# Designing a minibinder against prefoldin subunit 6

The starting design is a 94-residue minibinder against probable prefoldin subunit 6 from Strongyloidea. Its second strand pairs with a target strand, its first and fourth strands face a target helix, and its second helix rests on the target's strands. All structures and binding effects described here are computed predictions, with no measurement behind them.

Target sequence: MSAEQLKAQFEEALQKYKEIENDREKYISNRQHLESQLTENTLVKSEFDFLEEDAKVYKLIGACLIRQDIAEARANVEKRLEYITAEMWVVKVIHVFHQNEMS

Starting binder: SKVLMLVRIILIELDDGDVDVTVIIQEAKTEEERRIGESFQQSEDGGTVIVDFLVEVEEGEEVDVEKVAKIALKMKNLMKAGKLTKETAMKALQ

Here is the predicted structure of the unmutated complex.
């Protein structure tokens, strides 16, 4: 085995390692962002899950509170949670695919 | 006679730096709700704040929505300035 062949094999392995570490860093960063968004929207959803029949919901528009439809407000929060959850799953699937491809 | 109303102010920082503010007002019906008093909750990245407080009203009367709007606006402005904390939120209630 030539020294040149061994050097080429080492450089190829090093490049593959750097690619794996870069992908891992991107995955961790994306996941952390989405986990923060999920936590934020889950707090908001929990406030809507236990609304009483007499509850009144308002949105601050300018300096005024404007009465809102409770069903619509709840649906908007739920749609955001579905989107965030789907994005977390996509990020996880892409990461697993890249891990399998590099092994 | 007096009734306790629970006011919940939900402040969410948006991608453009604006703050979305939602207010929920309902009667404090359980002993747990009546004992909460004032609370301040904040997400780990600071992008969501929930402030709860109680308001006494006479039976049959409604919460002064204009007063609550002023409180919510103060908290919105504090949050946009990066100055919304438990201490500043509680001062805004006074």
């Amino acid at each position: 085995m030539s020294a040149e062949q061994l050097k080429a094999q080492f450089e190829e392995a090093l490049q593959k390692y750097k690619e794996i570490e870069n992908d891992r860093e991107k995955y961790i960063s994306n996941r952390q962002h989405l986990e923060s968004q999920l936590t934020e929207n889950t707090l908001v959803k929990s406030e809507f899950d236990f609304l009483e029949e007499d509850a009144k919901v308002y949105k601050l528009i300018g300096a005024c509170l404007i009465r809102q439809d409770i069903a619509e407000a709840r649906a908007n929060v739920e749609k955001r949670l579905e989107y965030i959850t789907a994005e977390m799953w996509v990020v996880k699937v892409i990461h697993v695919f890249h891990q399998n491809e590099m092994s | 006679s007096k009734v306790l109303m629970l006011v919940r102010i939900i402040l969410i920082e948006l991608d453009d730096g604006d703050v979305d503010v939602t207010v929920i007002i309902q009667e404090a019906k359980t002993e747990e709700e009546r004992r909460i008093g004032e609370s301040f909750q904040q997400s780990e990245d600071g992008g969501t704040v929930i402030v709860d407080f109680l308001v006494e009203v006479e039976e049959g009367e409604e919460v002064d929505v204009e007063k609550v709007a002023k409180i919510a606006l103060k908290m919105k402005n504090l949050m946009k300035a990066g100055k919304l904390t438990k201490e500043t939120a509680m001062k805004a209630l006074q």

Binder residues Val21, Val23 and Ile25 form backbone hydrogen bonds with target Leu60, Tyr58 and Lys56, respectively, while binder Arg8 makes a salt bridge with target Glu47. Below, residues belong to the binder unless marked as the target's. Each mutant is built from and compared with the incumbent, the best design so far, and its changes carry forward only if it takes that place.

## The sheet and the second helix

Val21 pairs with the backbone of target Leu60 and packs against that residue. What happens with tryptophan in place of Val21?

Result: Predicted affinity falls sharply, and valine stays. The mutant cannot be placed reliably on the target, so there are no new contacts to interpret. The bulky indole may leave the strands too little room to pair.

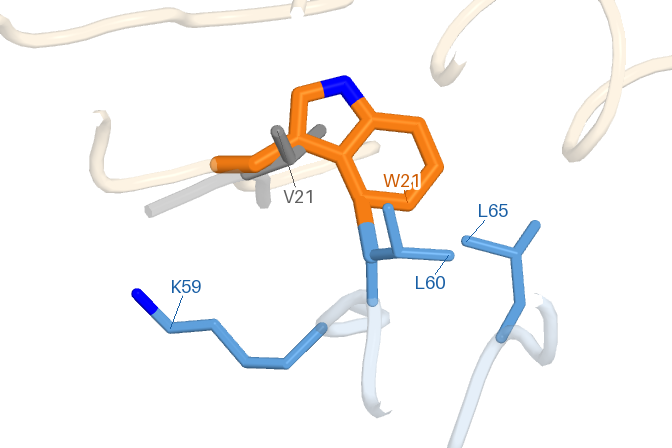
Tryptophan in place of Val21 near target Lys59, Leu60 and Leu65, with the old side chain gray, the new one orange and target residues blue. Here and below, any dashes link polar atoms that lie close in one sampled model; some don't hold up in repeat predictions, and the text doesn't count them.

Ile12 rests on target Val44, Gln41 grazes target Leu43 and Glu47, and Ala69 meets target Leu65. What follows from valine in place of Ile12, methionine in place of Gln41 and valine in place of Ala69?

Result: Predicted affinity holds about level, and the incumbent remains. Val69 adds target Ala63, but Val12 and Met41 find no lasting partner, and Val65 and Lys76 lose some packing. Gains and losses may cancel.

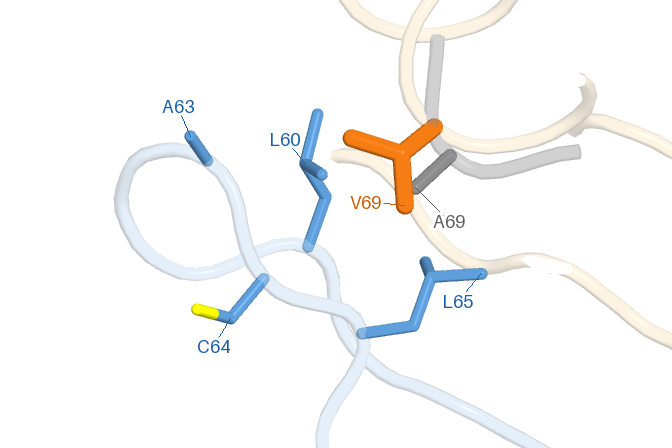
Valine in place of Ala69, with target Leu60, Ala63, Cys64 and Leu65.

Ile12 therefore still lies against target Val44. How does leucine in place of Ile12 fare alone?

Result: Predicted affinity rises, and this mutant becomes the incumbent. Leu12 packs against target Glu40 instead, Asp15 gains a hydrogen bond to target Gln37, and Asp52 no longer sits near the like-charged target Glu47. Leucine's different branching may let the sheet settle more favorably, despite contacts lost at Gln26 and Ile50.

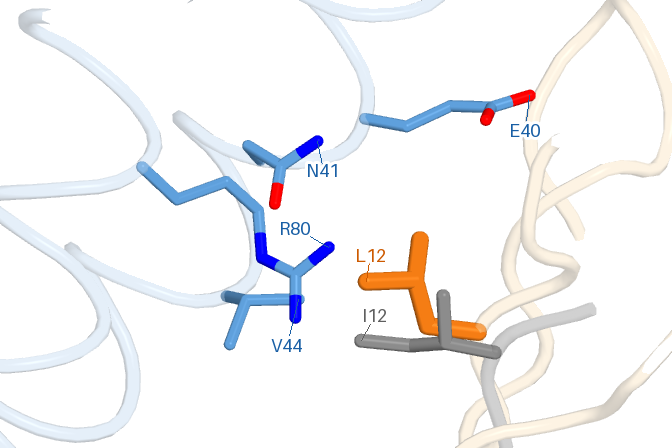
Leucine in place of Ile12, with target Glu40, Asn41, Val44 and Arg80.

On the second helix, Val68 leans on target Leu65. What does tryptophan in place of Val68 do?

Result: There is little change in predicted affinity, so valine is kept. The ring only brushes target Leu65, suggesting that its extra surface goes unused.

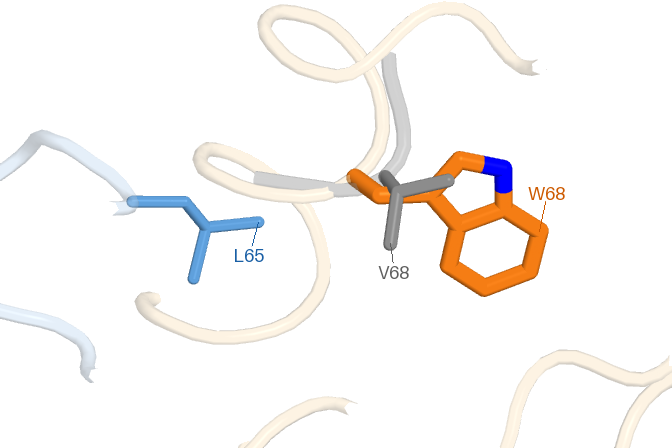
Tryptophan in place of Val68, with target Leu65.

## The loops and the paired strand

Gln26 contacts target Glu52 and Ala55, Ser43 skims target Glu40 and Leu43, and Lys76 lies against target Leu60. What comes of tyrosine in place of Gln26, asparagine in place of Ser43 and leucine in place of Lys76?

Result: The incumbent stays, as predicted affinity hardly moves. Tyr26 keeps only target Ala55, Asn43 hydrogen-bonds to target Glu40, and Leu76 preserves the lysine's packing. Contacts seem to be traded without net benefit.

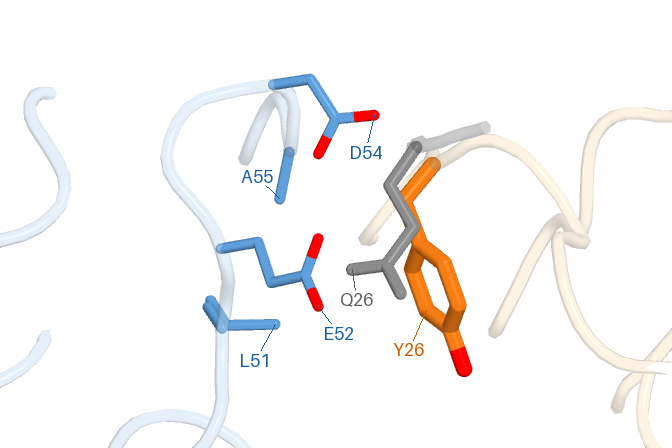
Tyrosine in place of Gln26, with target Leu51, Glu52, Asp54 and Ala55.

The backbone of loop residue Gly47 hydrogen-bonds to target Glu40. What is the effect of arginine in place of Gly47?

Result: Predicted affinity falls, and glycine is retained. The backbone bond disappears, and arginine makes only glancing contact with target His33 and Glu40. Glycine probably permits a loop shape that a nearby positive charge cannot make up for.

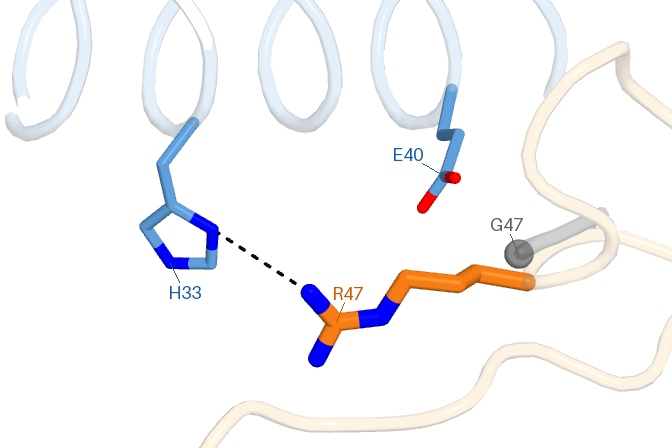
Arginine in place of Gly47, with target His33 and Glu40.

In another loop, Lys29 forms a salt bridge with target Asp54. How does arginine in place of Lys29 compare?

Result: Predicted affinity is about the same, and the change is dropped. Arginine makes the same bridge, so either cation appears to serve. Ser43 and Thr48 gain hydrogen bonds to target Glu40 as Thr48 loses packing there, with no evident payoff.

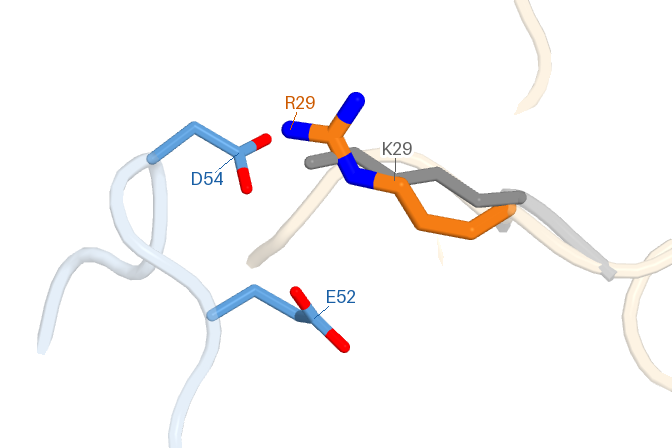
Arginine in place of Lys29, with target Glu52 and Asp54.

Val23 pairs with target Tyr58 and, like Ala69, touches target Leu65, while Thr48 rests on target Glu40. What about phenylalanine in place of Val23, methionine in place of Thr48 and methionine in place of Ala69?

Result: Predicted affinity stays level, leaving the incumbent in place. Phe23 adds packing with target Tyr58, Met48 with target Leu43 and Met69 with target Leu60. However, Gln26, Val68 and Lys76 lose packing, so the larger side chains may gain at other residues' expense.

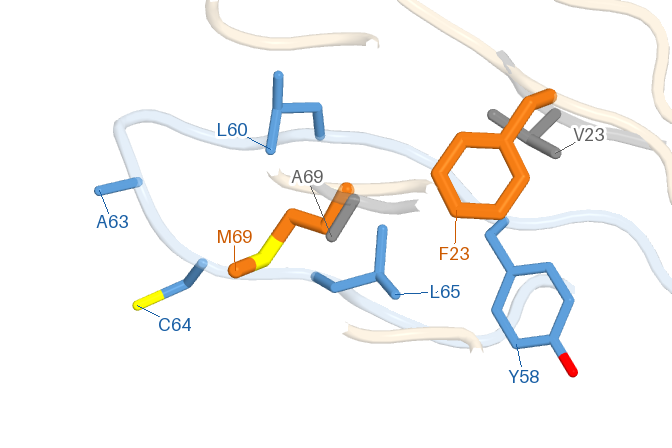
Phenylalanine in place of Val23 and methionine in place of Ala69, with target Tyr58, Leu60, Ala63, Cys64 and Leu65.

Val23 still meets target Tyr58 and Leu65. Asp45 hydrogen-bonds to target Ser36 close to target Glu40, which Gly46 grazes. What happens with isoleucine in place of Val23, histidine in place of Asp45 and tyrosine in place of Gly46?

Result: No clear shift in predicted affinity follows, and nothing is kept. Ile23 reproduces valine's contacts, while neither new loop residue engages the target steadily. Losing the hydrogen bond may offset relief from charge repulsion.

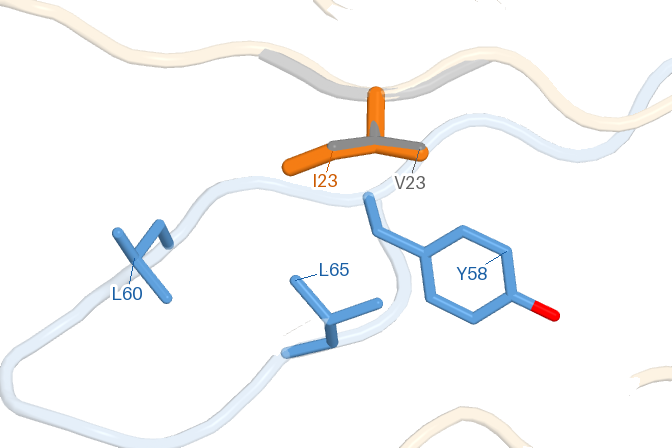
Isoleucine in place of Val23, with target Tyr58, Leu60 and Leu65.

Glu27 bonds through its backbone to target Asp54, bringing like charges together, and Lys29 bridges to the same aspartate. Asp45 bonds to target Ser36 beside the acidic target Glu40. What follows from tyrosine in place of Glu27, tyrosine in place of Lys29 and asparagine in place of Asp45?

Result: Predicted affinity rises, and all three changes enter the incumbent. Both tyrosines pack against target Asp54. Tyr27 keeps the backbone bond, while Tyr29 adds its own hydrogen bond and reaches target Glu52. Asn45 retains the bond to target Ser36. Removing repulsion while preserving hydrogen bonds is a plausible explanation, though no single change can be credited.

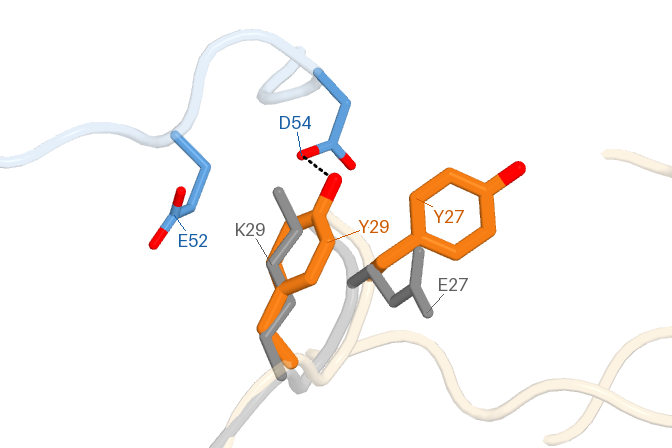
Tyrosines in place of Glu27 and Lys29, with target Glu52 and Asp54.

## The face against the target helix

Leu12 now touches target Glu40 and Val44. Elsewhere, Glu62 forms a salt bridge with target Lys56, and Val65 sits on target Tyr58 and Leu65. How does a mutant fare with phenylalanine in place of Leu12, tryptophan in place of Glu62 and isoleucine in place of Val65?

Result: Its predicted affinity falls, so it is set aside. Phe12 shifts to target Asn41 and Arg80. Trp62 exchanges the bridge for packing and a hydrogen bond to target Tyr58, and Ile65 keeps valine's partners. The missing bridge could be responsible, as could hydrogen bonds lost at Asp15 and Gly47.

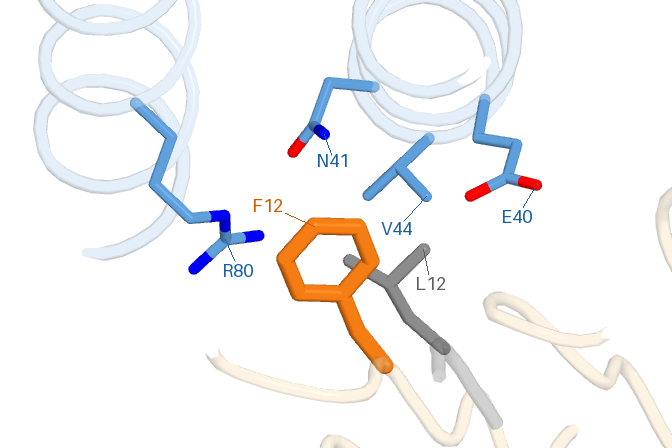
Phenylalanine in place of Leu12, with target Glu40, Asn41, Val44 and Arg80.

Thr48, on the fourth strand, hydrogen-bonds to target Glu40 and touches target Leu43. What does leucine in place of Thr48 do?

Result: Predicted affinity rises, making this the new incumbent. Leu48 gives up the hydrogen bonding but packs across target Glu40, Leu43 and Val44, as Leu12 recedes. Covering this largely nonpolar patch probably outweighs polar bonds that water can also supply.

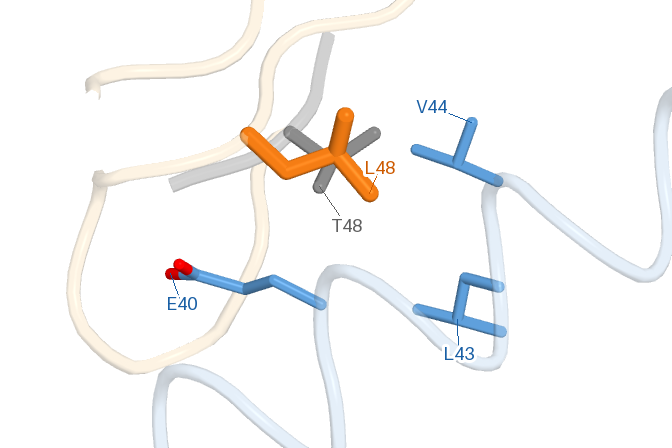
Leucine in place of Thr48, with target Glu40, Leu43 and Val44.

Asn45 both packs against and hydrogen-bonds to target Ser36. What about threonine in place of Asn45?

Result: Asparagine stays, since predicted affinity is essentially unchanged. Thr45 bonds to target Glu40 instead, apparently an even exchange between neutral polar side chains.

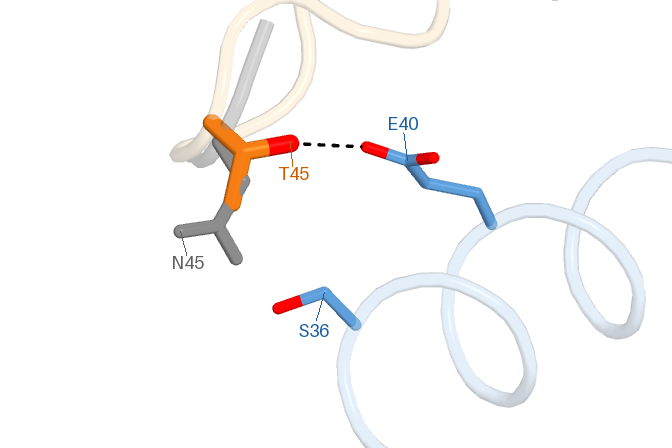
Threonine in place of Asn45, with target Ser36 and Glu40.

## Around the rim

Leu14 lies just within reach of target Arg80. What comes of glutamine in place of Leu14?

Result: Predicted affinity holds steady, and leucine remains. Gln14 has no persistent target contact, suggesting that this position contributes little with either residue.

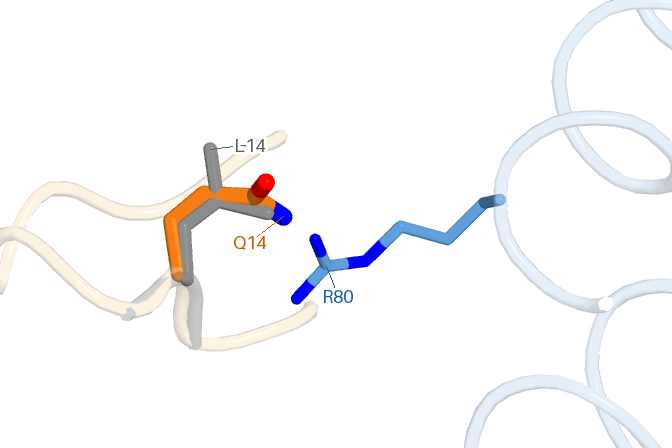
Glutamine in place of Leu14, with target Arg80.

Tyr27 rests against target Asp54 and bonds to it through the backbone. How does arginine in place of Tyr27 compare?

Result: The two are about equal in predicted affinity, so tyrosine is kept. Arg27 preserves the backbone bond, loses the packing and forms no salt bridge. The aromatic ring thus seems dispensable.

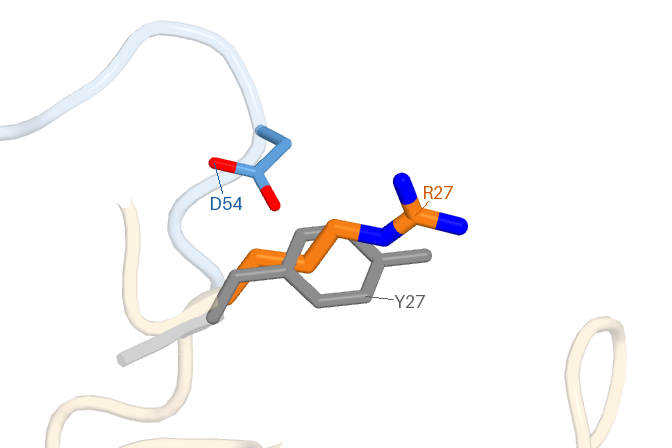
Arginine in place of Tyr27, with target Asp54.

Leu12 now only skims target Glu40, Asn41, Val44 and Arg80. Tyr29 engages target Glu52 and Asp54, and Ile50 meets target Glu47. What happens with arginine in place of Leu12, methionine in place of Tyr29 and valine in place of Ile50?

Result: Predicted affinity scarcely differs, and the incumbent stands. Arg12 packs against target Arg80 despite their like charges, Met29 keeps only target Glu52, and Val50 nearly loses target Glu47. The contacts do not explain why this costs so little.

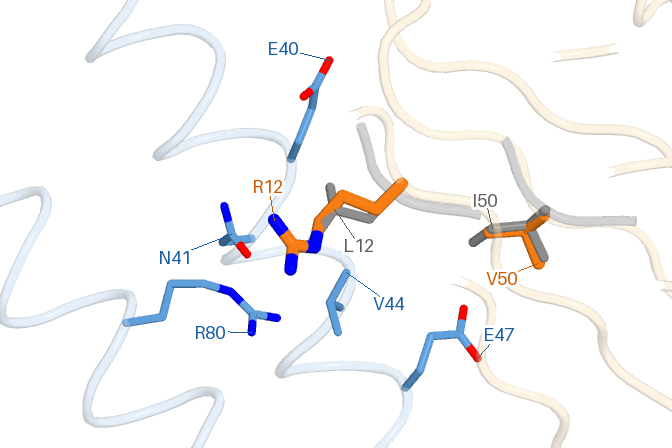
Arginine in place of Leu12 and valine in place of Ile50, with target Glu40, Asn41, Val44, Glu47 and Arg80.

Thr22 touches target Phe48, Tyr29 lies on target Glu52 and Asp54, and Val65 contacts target Tyr58 and Leu65. What follows from isoleucine in place of Thr22, lysine in place of Tyr29 and glutamate in place of Val65?

Result: Predicted affinity is again level, and the changes are not adopted. Ile22 keeps target Phe48, Lys29 forms salt bridges with both target acids, and Glu65 hydrogen-bonds to target Tyr58 but leaves target Leu65. The polar gains may balance lost packing, including that of Arg8 and Ile50 against target Glu47.

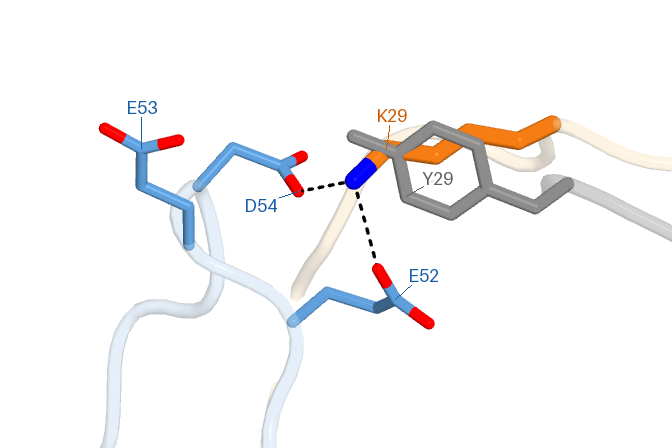
Lysine in place of Tyr29, with target Glu52, Glu53 and Asp54.

## The whole interface

The best design carries leucine in place of Ile12, tyrosines in place of Glu27 and Lys29, asparagine in place of Asp45 and leucine in place of Thr48. Its predicted affinity is far above the starting design's, and its interface is modelled with confidence.

Best design: SKVLMLVRIILLELDDGDVDVTVIIQYAYTEEERRIGESFQQSENGGLVIVDFLVEVEEGEEVDVEKVAKIALKMKNLMKAGKLTKETAMKALQ

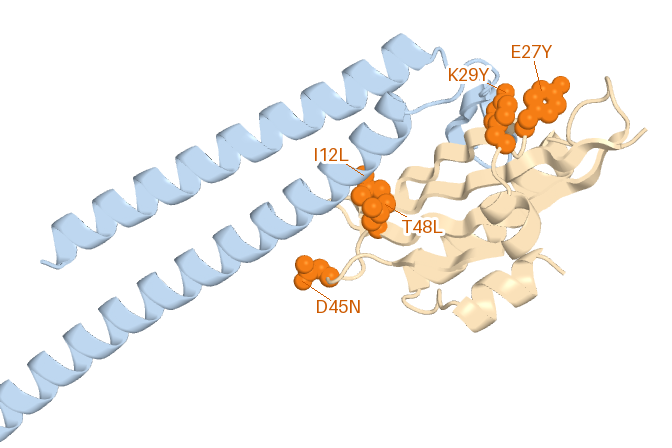
The whole final complex, with the target pale blue, the binder pale orange and side chains that differ from the start as orange spheres.

The predictions favor a binder that pairs with the target's strand through positions 21, 23 and 25, while the second helix covers target Tyr58, Leu60 and Leu65 with mostly nonpolar side chains. Compact valine suits position 21, and extra bulk at 23, 68 or 69 brings no evident gain in the mutants tried.

Against the target helix, they favor leucine at 48, glycine at 47 and a salt bridge retained from Arg8 to target Glu47, although that bridge is never tested directly. Leucine is preferred to isoleucine at 12, a position that may matter less once Leu48 is present.

Near target Glu40, Glu52 and Asp54, they appear to favor non-acidic residues: a neutral hydrogen-bonding side chain at 45, and tyrosine or a basic residue at 27 and 29. They argue against tryptophan at 21, arginine at 47, and the combination of large aromatics at 12 and 62 with isoleucine at 65.